Student: The target is the organic hydroperoxide resistance protein from Mycobacteriales.

Target sequence: MTVTPVYRVSSTSRGGGRDGEVVSDSGRIDLTLAPPVEMGGNGDGSNPEELFSAGWAACFMGALRLVSKNAGVAVPEGTEVRVTVGIGKDDADDGFGLTGDIDVYLPGLDTAQANELALAAHGFCPYSKATRGNIVSTVTSRV

Starting minibinder sequence: GYSSSEELAEAVLEAFKEEFPKAYEEYRGDVLEAFEYFREFVRLVREEGLSSDEAFQRVAQKMFDSGKGHLARYLVMYTVALRKLLAAQ

Here is the predicted structure of the unmutated complex.
Amino acid sequence: MTVTPVYRVSSTSRGGGRDGEVVSDSGRIDLTLAPPVEMGGNGDGSNPEELFSAGWAACFMGALRLVSKNAGVAVPEGTEVRVTVGIGKDDADDGFGLTGDIDVYLPGLDTAQANELALAAHGFCPYSKATRGNIVSTVTSRV
Amino acid sequence: GYSSSEELAEAVLEAFKEEFPKAYEEYRGDVLEAFEYFREFVRLVREEGLSSDEAFQRVAQKMFDSGKGHLARYLVMYTVALRKLLAAQ
């Protein structure tokens, strides 16, 4: 697969990484990072897992709306995409890995159609494509 | 009715062309490639007795495992065309 970019953006990490700052070139992302309390930090900042989950959720919603439009199906008012990113020890090596669980809420839609759209969105979403075969992930829908 | 999974799938391809003519015209290669996955969807439901949810999940997973996840949106369009075809019967 080859991609010719139509949009490029950079972000810069300074300081300790997980205990530092991250700033995008536009300045629209300008965040203090700190490990969460669950990992022994003070919790006074964001973390890479929150950033990844936010980007994936937004990207997935765009994919969901596109595949729904392609199929002539209106996306219901109140639709939500929730992405939960986990981090843990990778059983295959000495490192760490991620998980990603995607919950799609399509209130009032036909149950089978909601499942179909969620799976199609997972096939189309660039974050889902980027992680395929490398992150254990689930996709579920609710109506 | 339809006497075979292939007969039903072919009828849905014709319904797809009527329902989504721009997609068929502009993305014919991808649409026809996705049709092969739709054949499998129909076969799983009619011949192996899977629910539509189970069949769709299995076929979508095959698409993902083969690097063809981008085609799953056409699979949805086939199931829309299928539902409309059957409702008109």

Tutor: All the structures and binding outcomes here are computed predictions, not measurements.

Student: What happens when the binder takes F64M, A72G, V76I and R83G together?

Tutor: That variant ranks far worse than the start. In the starting binder, Phe64 on helix 4 lies against the target's Leu119, His122, Gly123 and Arg132. On helix 5, Ala72 meets target Ala120, while Val76 rests on target Glu116 and Arg83 forms a salt bridge to it. The variant cannot be placed reliably on the target, and no single swap can be blamed.

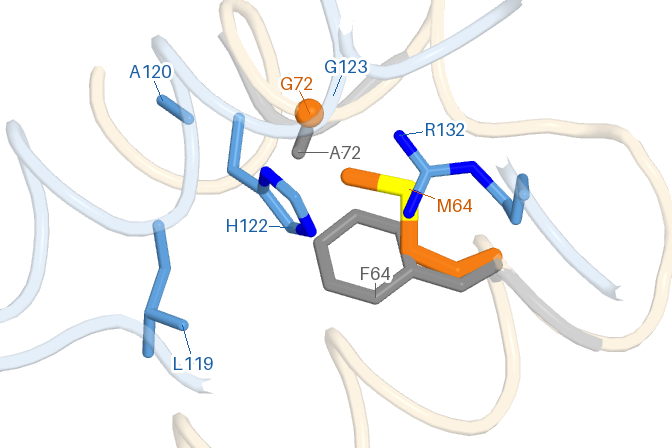
F64M and A72G overlaid on the earlier pose near target Leu119, Ala120, His122 and Arg132, with old side chains gray, new ones orange and target residues blue. Only one of the repeated predictions is pictured each time, with dashes for its possible hydrogen bonds; the text follows the consensus of the predictions, so the two can differ.

Student: What about F20M, in a binder loop?

Tutor: Predicted binding is weaker. Phe20 leans on target Ala71, whereas methionine only grazes target Asn70, and the binder's Met77 loses Ala71 too. The rigid ring probably fills this spot better than a flexible chain.

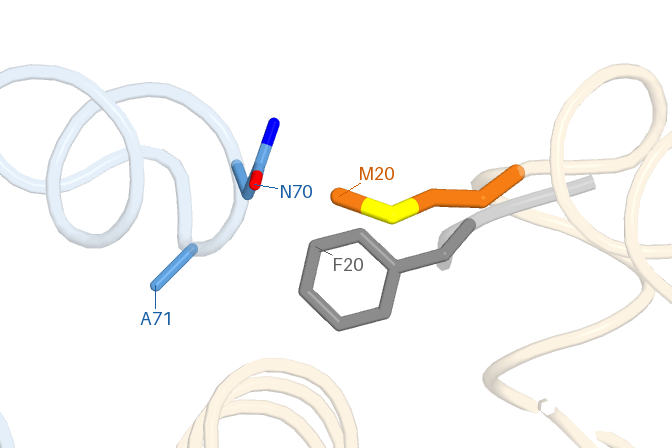
F20M beside target Asn70 and Ala71.

Student: And F56A, on helix 4?

Tutor: It scores below the start. Phe56 covers target Glu116 and Leu119, which alanine hardly reaches. Elsewhere the binder gains contact with target Leu117 and a salt bridge to Asp110, but its Asp53 and Gln57 lose their packing and its Arg73 loses a hydrogen bond. Removing the ring seems to shift how the binder sits.

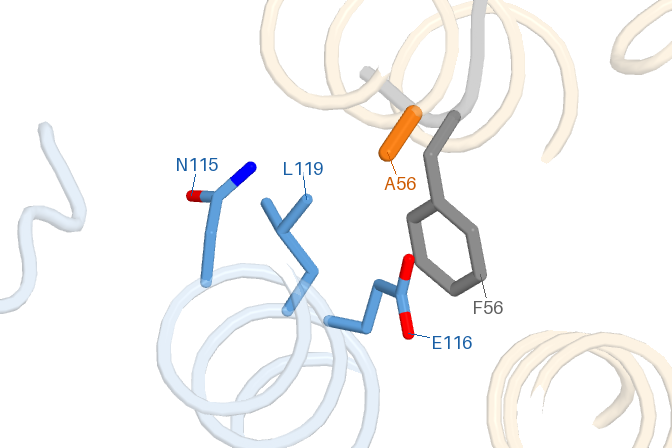
F56A with target Asn115, Glu116 and Leu119.

Student: How do F56N, A60V, F64H and R73V fare as a set?

Tutor: They underperform by a wide margin in silico. Originally the binder's Phe56, Ala60 and Phe64 surround target Leu119, and its Arg73 reaches target Val67, Asn70 and Phe124. The variant has no trustworthy bound arrangement. Making both phenylalanines more polar could spoil the cover over Leu119, though the swaps aren't separated here.

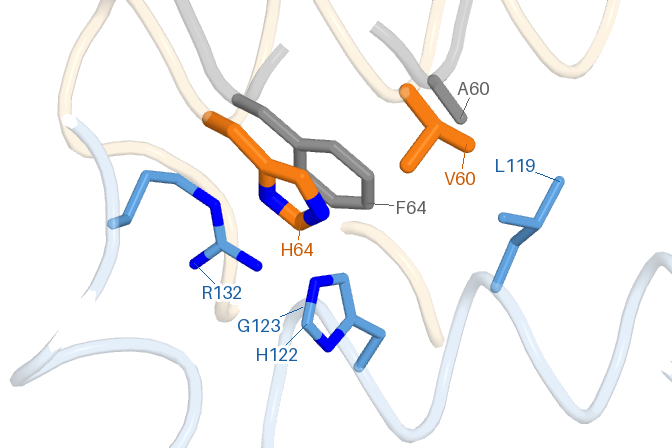
F64H and A60V near target Leu119, His122, Gly123 and Arg132.

Student: What does M77I do on helix 5?

Tutor: It is expected to reduce affinity. Met77 spans target Asn70 and Ala71. Isoleucine keeps only Asn70, and the binder's Phe20 also slips off Ala71. The shorter, branched chain probably lacks the reach, and binder positions 20 and 77 appear to support each other.

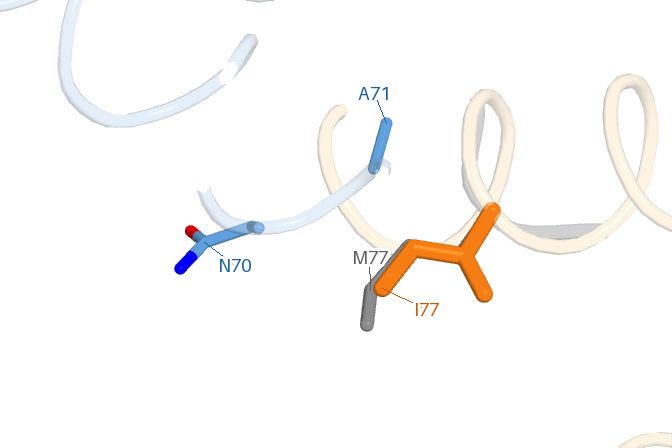
M77I next to target Asn70 and Ala71.

Student: And S52M, on helix 4?

Tutor: It ranks about level with the start, which remains the running best. Ser52 just brushes target Ala112, and methionine finds no lasting partner, so its extra nonpolar surface apparently goes unused.

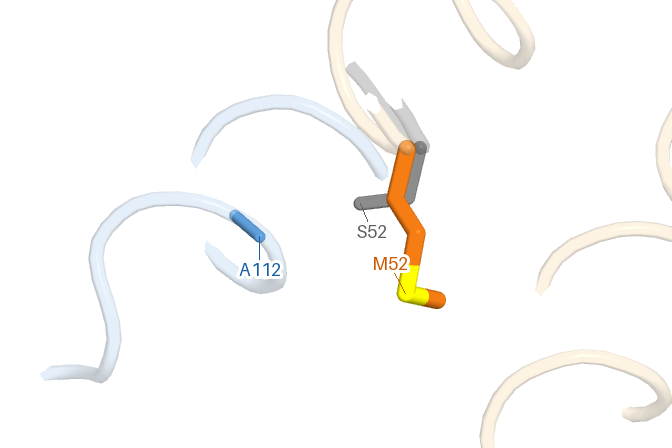
S52M near target Ala112.

Student: How does A72V compare?

Tutor: Predicted binding is essentially unchanged. Valine sits on target Ala120 as alanine does, while the binder's Ala60 loses touch with target Leu119. There seems to be room for a larger side chain, but this one brings no net gain and isn't kept.

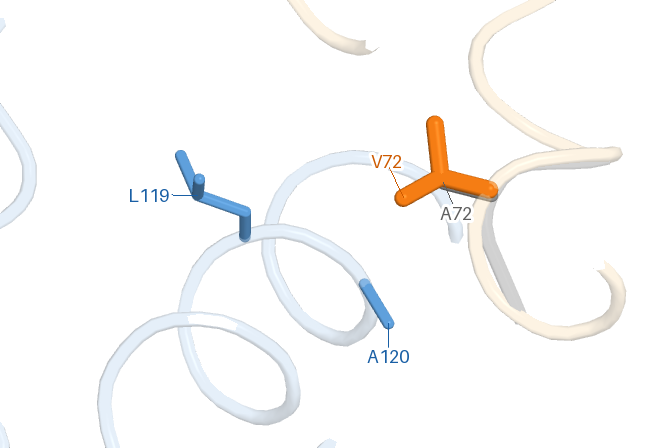
A72V with target Leu119 and Ala120.

Student: What about R83Q?

Tutor: That scores far below the running best. The positive charge of Arg83 pairs with negative Glu116 on the target, and with glutamine no dependable complex emerges. Glutamine is shorter and neutral, so the result suggests that the salt bridge anchors the starting design.

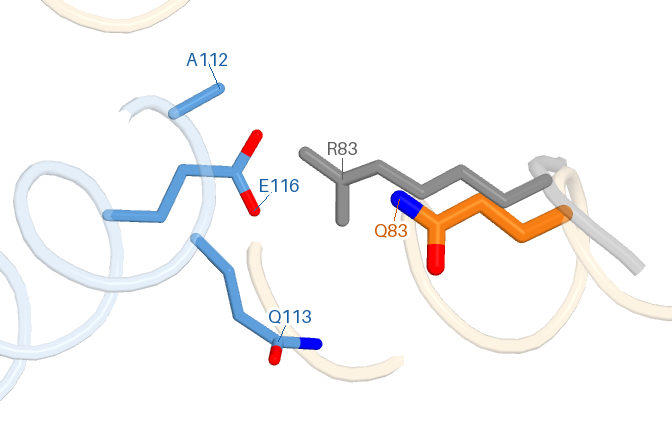
R83Q with target Ala112, Gln113 and Glu116.

Student: What comes of V76L?

Tutor: Predicted binding is much weaker. Val76 nestles against target Glu116, while the leucine variant has no convincing position on the target. Leucine is longer and branches farther from the backbone, so it may crowd a tight site, though there are no new contacts to confirm that.

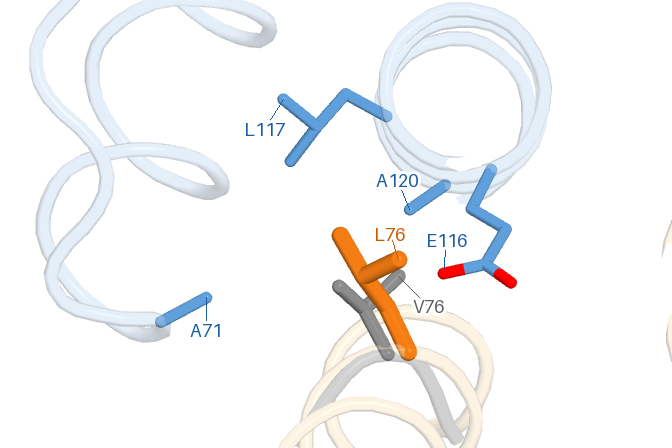
V76L overlaid on the earlier pose among target Ala71, Glu116, Leu117 and Ala120.

Student: Suppose F56M, F64H, V80I and R83M come together.

Tutor: The variant ranks far worse, and its placement is too uncertain to read. It replaces both phenylalanines that meet target Leu119, removes the charge facing target Glu116, and enlarges Val80, which skims target Ala71 and Gln113. Given R83Q, losing the arginine might be enough, but the other swaps may contribute.

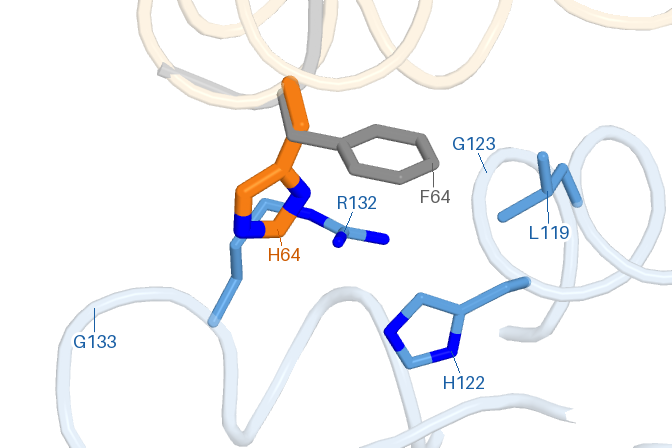
F64H overlaid on the earlier pose near target Leu119, His122, Gly123 and Arg132.

Student: And Q57Y, on helix 4?

Tutor: The ranking hardly moves, so the start stays in place. Tyrosine lies against target Leu119 just as glutamine does. Meanwhile the binder's Asp53 loses target Ala112 and its Ala60 loses Leu119, which may offset anything the ring offers.

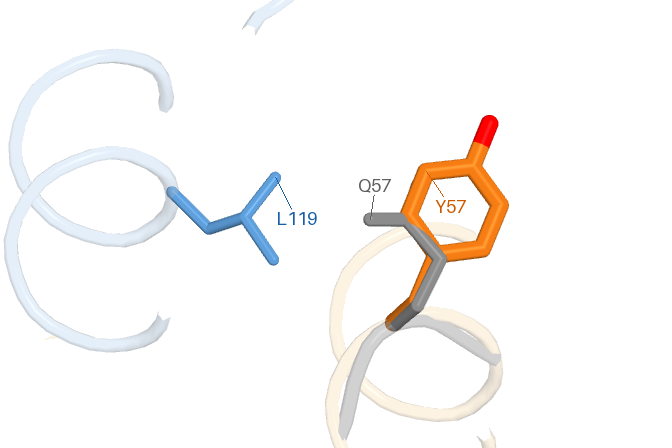
Q57Y beside target Leu119.

Student: What about A60I, A72L, R73Y and M77Q?

Tutor: Together they are expected to reduce affinity sharply. The original alanines face target Leu119 and Ala120, Arg73 hydrogen-bonds to target Asn70, and Met77 lies across Asn70 and Ala71. No reliable binding mode remains. Added bulk or the more polar residue at 77 could be responsible, but this variant can't distinguish them.

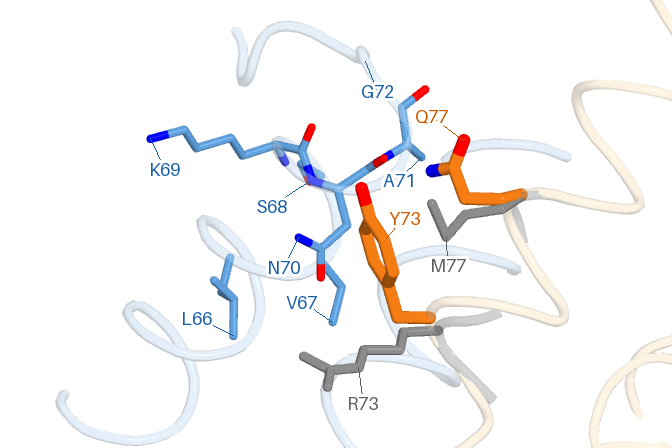
R73Y and M77Q overlaid on the earlier pose along target Leu66 through Gly72.

Student: How does R73Q do alone?

Tutor: It outperforms the start in silico and becomes the running best. Glutamine keeps the contact with target Val67 and the hydrogen bond to Asn70, giving up Phe124. Nothing is added, so the contacts don't explain the gain. Perhaps a shorter, neutral amide does the same job at less cost in lost flexibility and displaced water.

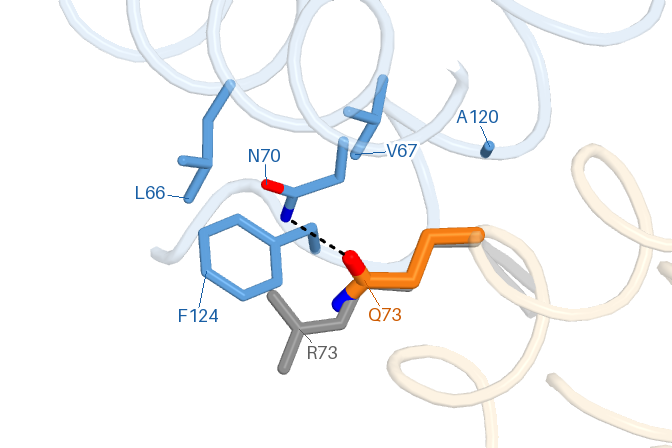
R73Q with target Val67, Asn70 and Phe124.

Student: With Gln73 carried forward, what does A72I do?

Tutor: Predicted binding is stronger, and the swap is kept. Isoleucine still rests on target Ala120, although the binder's Gln57 and Phe64 ease away from target Leu119. It may fill the space over that small alanine more completely. Valine makes no difference in the starting design, so either the extra carbon or the neighbouring Gln73 could matter.

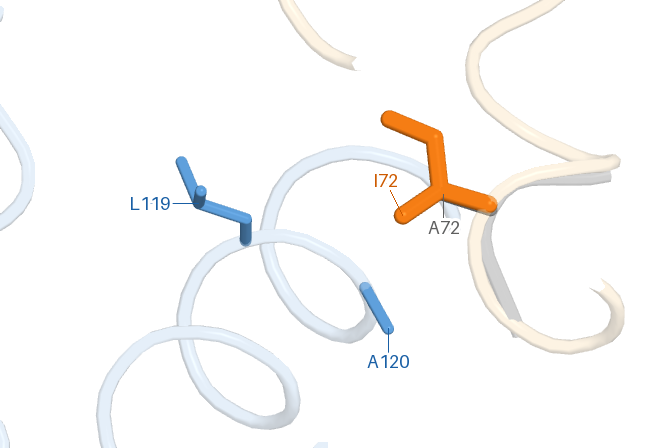
A72I facing target Leu119 and Ala120.

Student: What happens on adding A15L, D53S, Q57N and M63L?

Tutor: This variant scores above the running best, and all four swaps carry forward. On helix 4, Asn57 hydrogen-bonds to target Asn115, which Gln57 only grazes. Ser53 has a lighter touch on target Ala112 than Asp53, and the binder's Ile72 now reaches target Leu119. Position 15 on helix 1 and position 63 on helix 4 have no persistent target contact before or after. The new pairing of amides is a plausible contributor, but it isn't isolated.

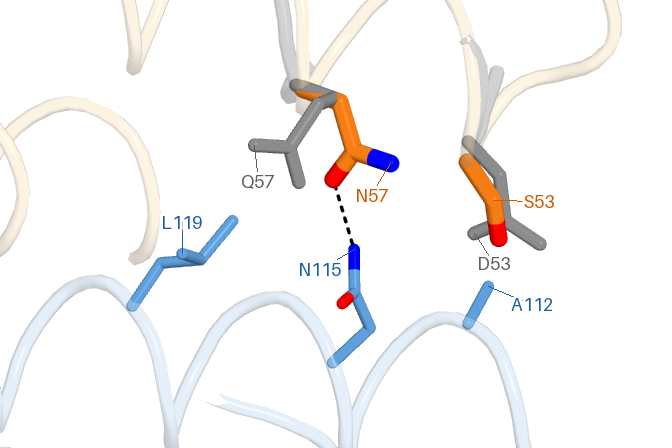
D53S and Q57N with target Ala112, Asn115 and Leu119.

Student: And F41Y, on helix 3?

Tutor: It performs on a par with the running best and isn't adopted. Phe41 has no regular contact with the target, and tyrosine, with its added hydroxyl, only skims target Glu116, apparently too lightly to matter.

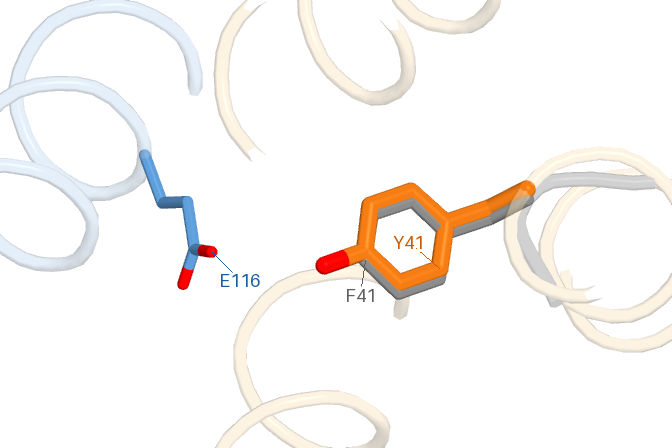
F41Y near target Glu116.

Student: How about F20L, H70L, I72L and R83Q?

Tutor: That combination ranks worse. In the running best, Arg83 forms salt bridges to target Asp110 and Glu116 and lies along Gln113; glutamine holds none of these. Leu20 loses target Ala71, and Leu72 keeps target Ala120 but not Leu119. There are gains too: Leu70 meets target Phe124 where His70 merely brushes Gly123, and the binder's Phe64 regains Leu119. The losses seem to outweigh them, in line with the single swaps at 20 and 83.

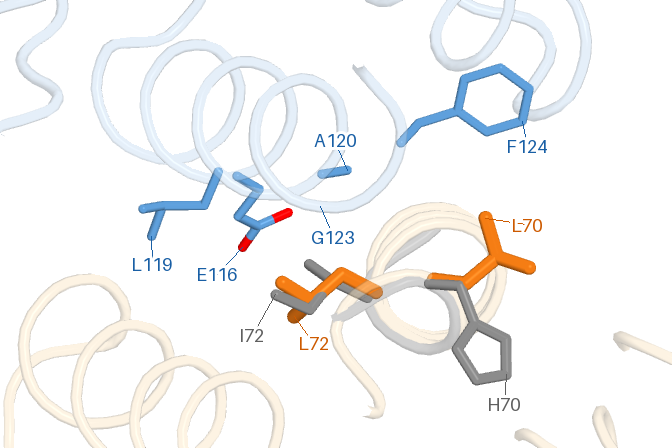
I72L and H70L with target Leu119, Ala120, Gly123 and Phe124.

Student: What does S52K change?

Tutor: Predicted binding stays about the same, so serine remains. Both side chains only glance off target Ala112. As with methionine here, the position appears too peripheral to have much effect.

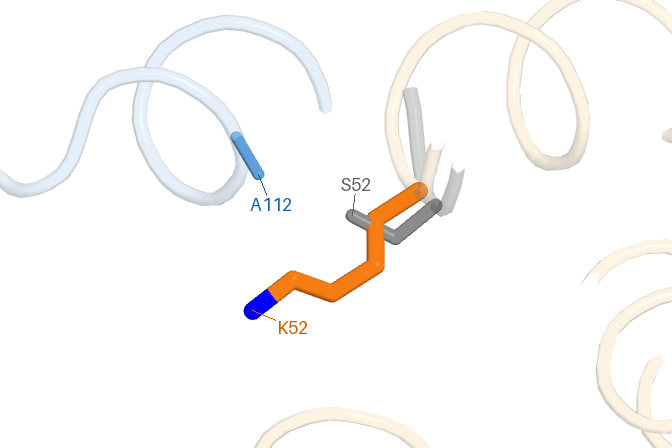
S52K beside target Ala112.

Student: Which design comes out best overall?

Tutor: The one carrying A15L, D53S, Q57N, M63L, A72I and R73Q. It ranks far better than the start, and its interface is predicted with confidence.

Final sequence: GYSSSEELAEAVLELFKEEFPKAYEEYRGDVLEAFEYFREFVRLVREEGLSSSEAFNRVAQKLFDSGKGHLIQYLVMYTVALRKLLAAQ

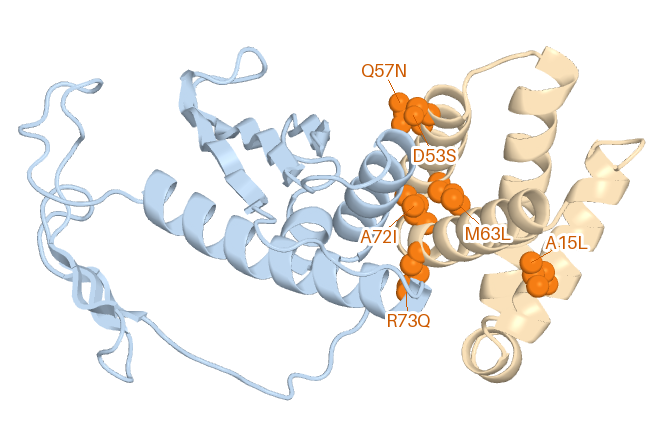
The whole final complex, with the target pale blue, the binder pale orange and side chains that differ from the start as orange spheres.

Student: So what does this target want from a binder?

Tutor: The predictions favor a helix 5 built around target Glu116. The binder's Arg83 supplies a long, positive side chain that pairs with both Glu116 and Asp110, its Thr79 adds a hydrogen bond to Glu116, and its compact Val76 fits against the same residue.

Nonpolar cover is favored next to that. The binder's aromatic Phe56 lies over target Glu116 and Leu119, and its branched Ile72 over Leu119 and Ala120. Its Phe64 meets target His122, Gly123 and Arg132, though that ring is never swapped alone. Target Ala71 is best served by the ring of Phe20 together with the long chain of Met77.

Neutral amides suit the flanks. The binder's Asn57 hydrogen-bonds to target Asn115, and its Gln73 rests on target Val67, although the bond to Asn70 doesn't persist in the final model.

The predictions argue against removing the charge at binder position 83, putting leucine at 76 or isoleucine at 77, and giving up the rings at 20 and 56. The swaps tried at 41 and 52, on the fringe of the interface, offer no expected gain in affinity.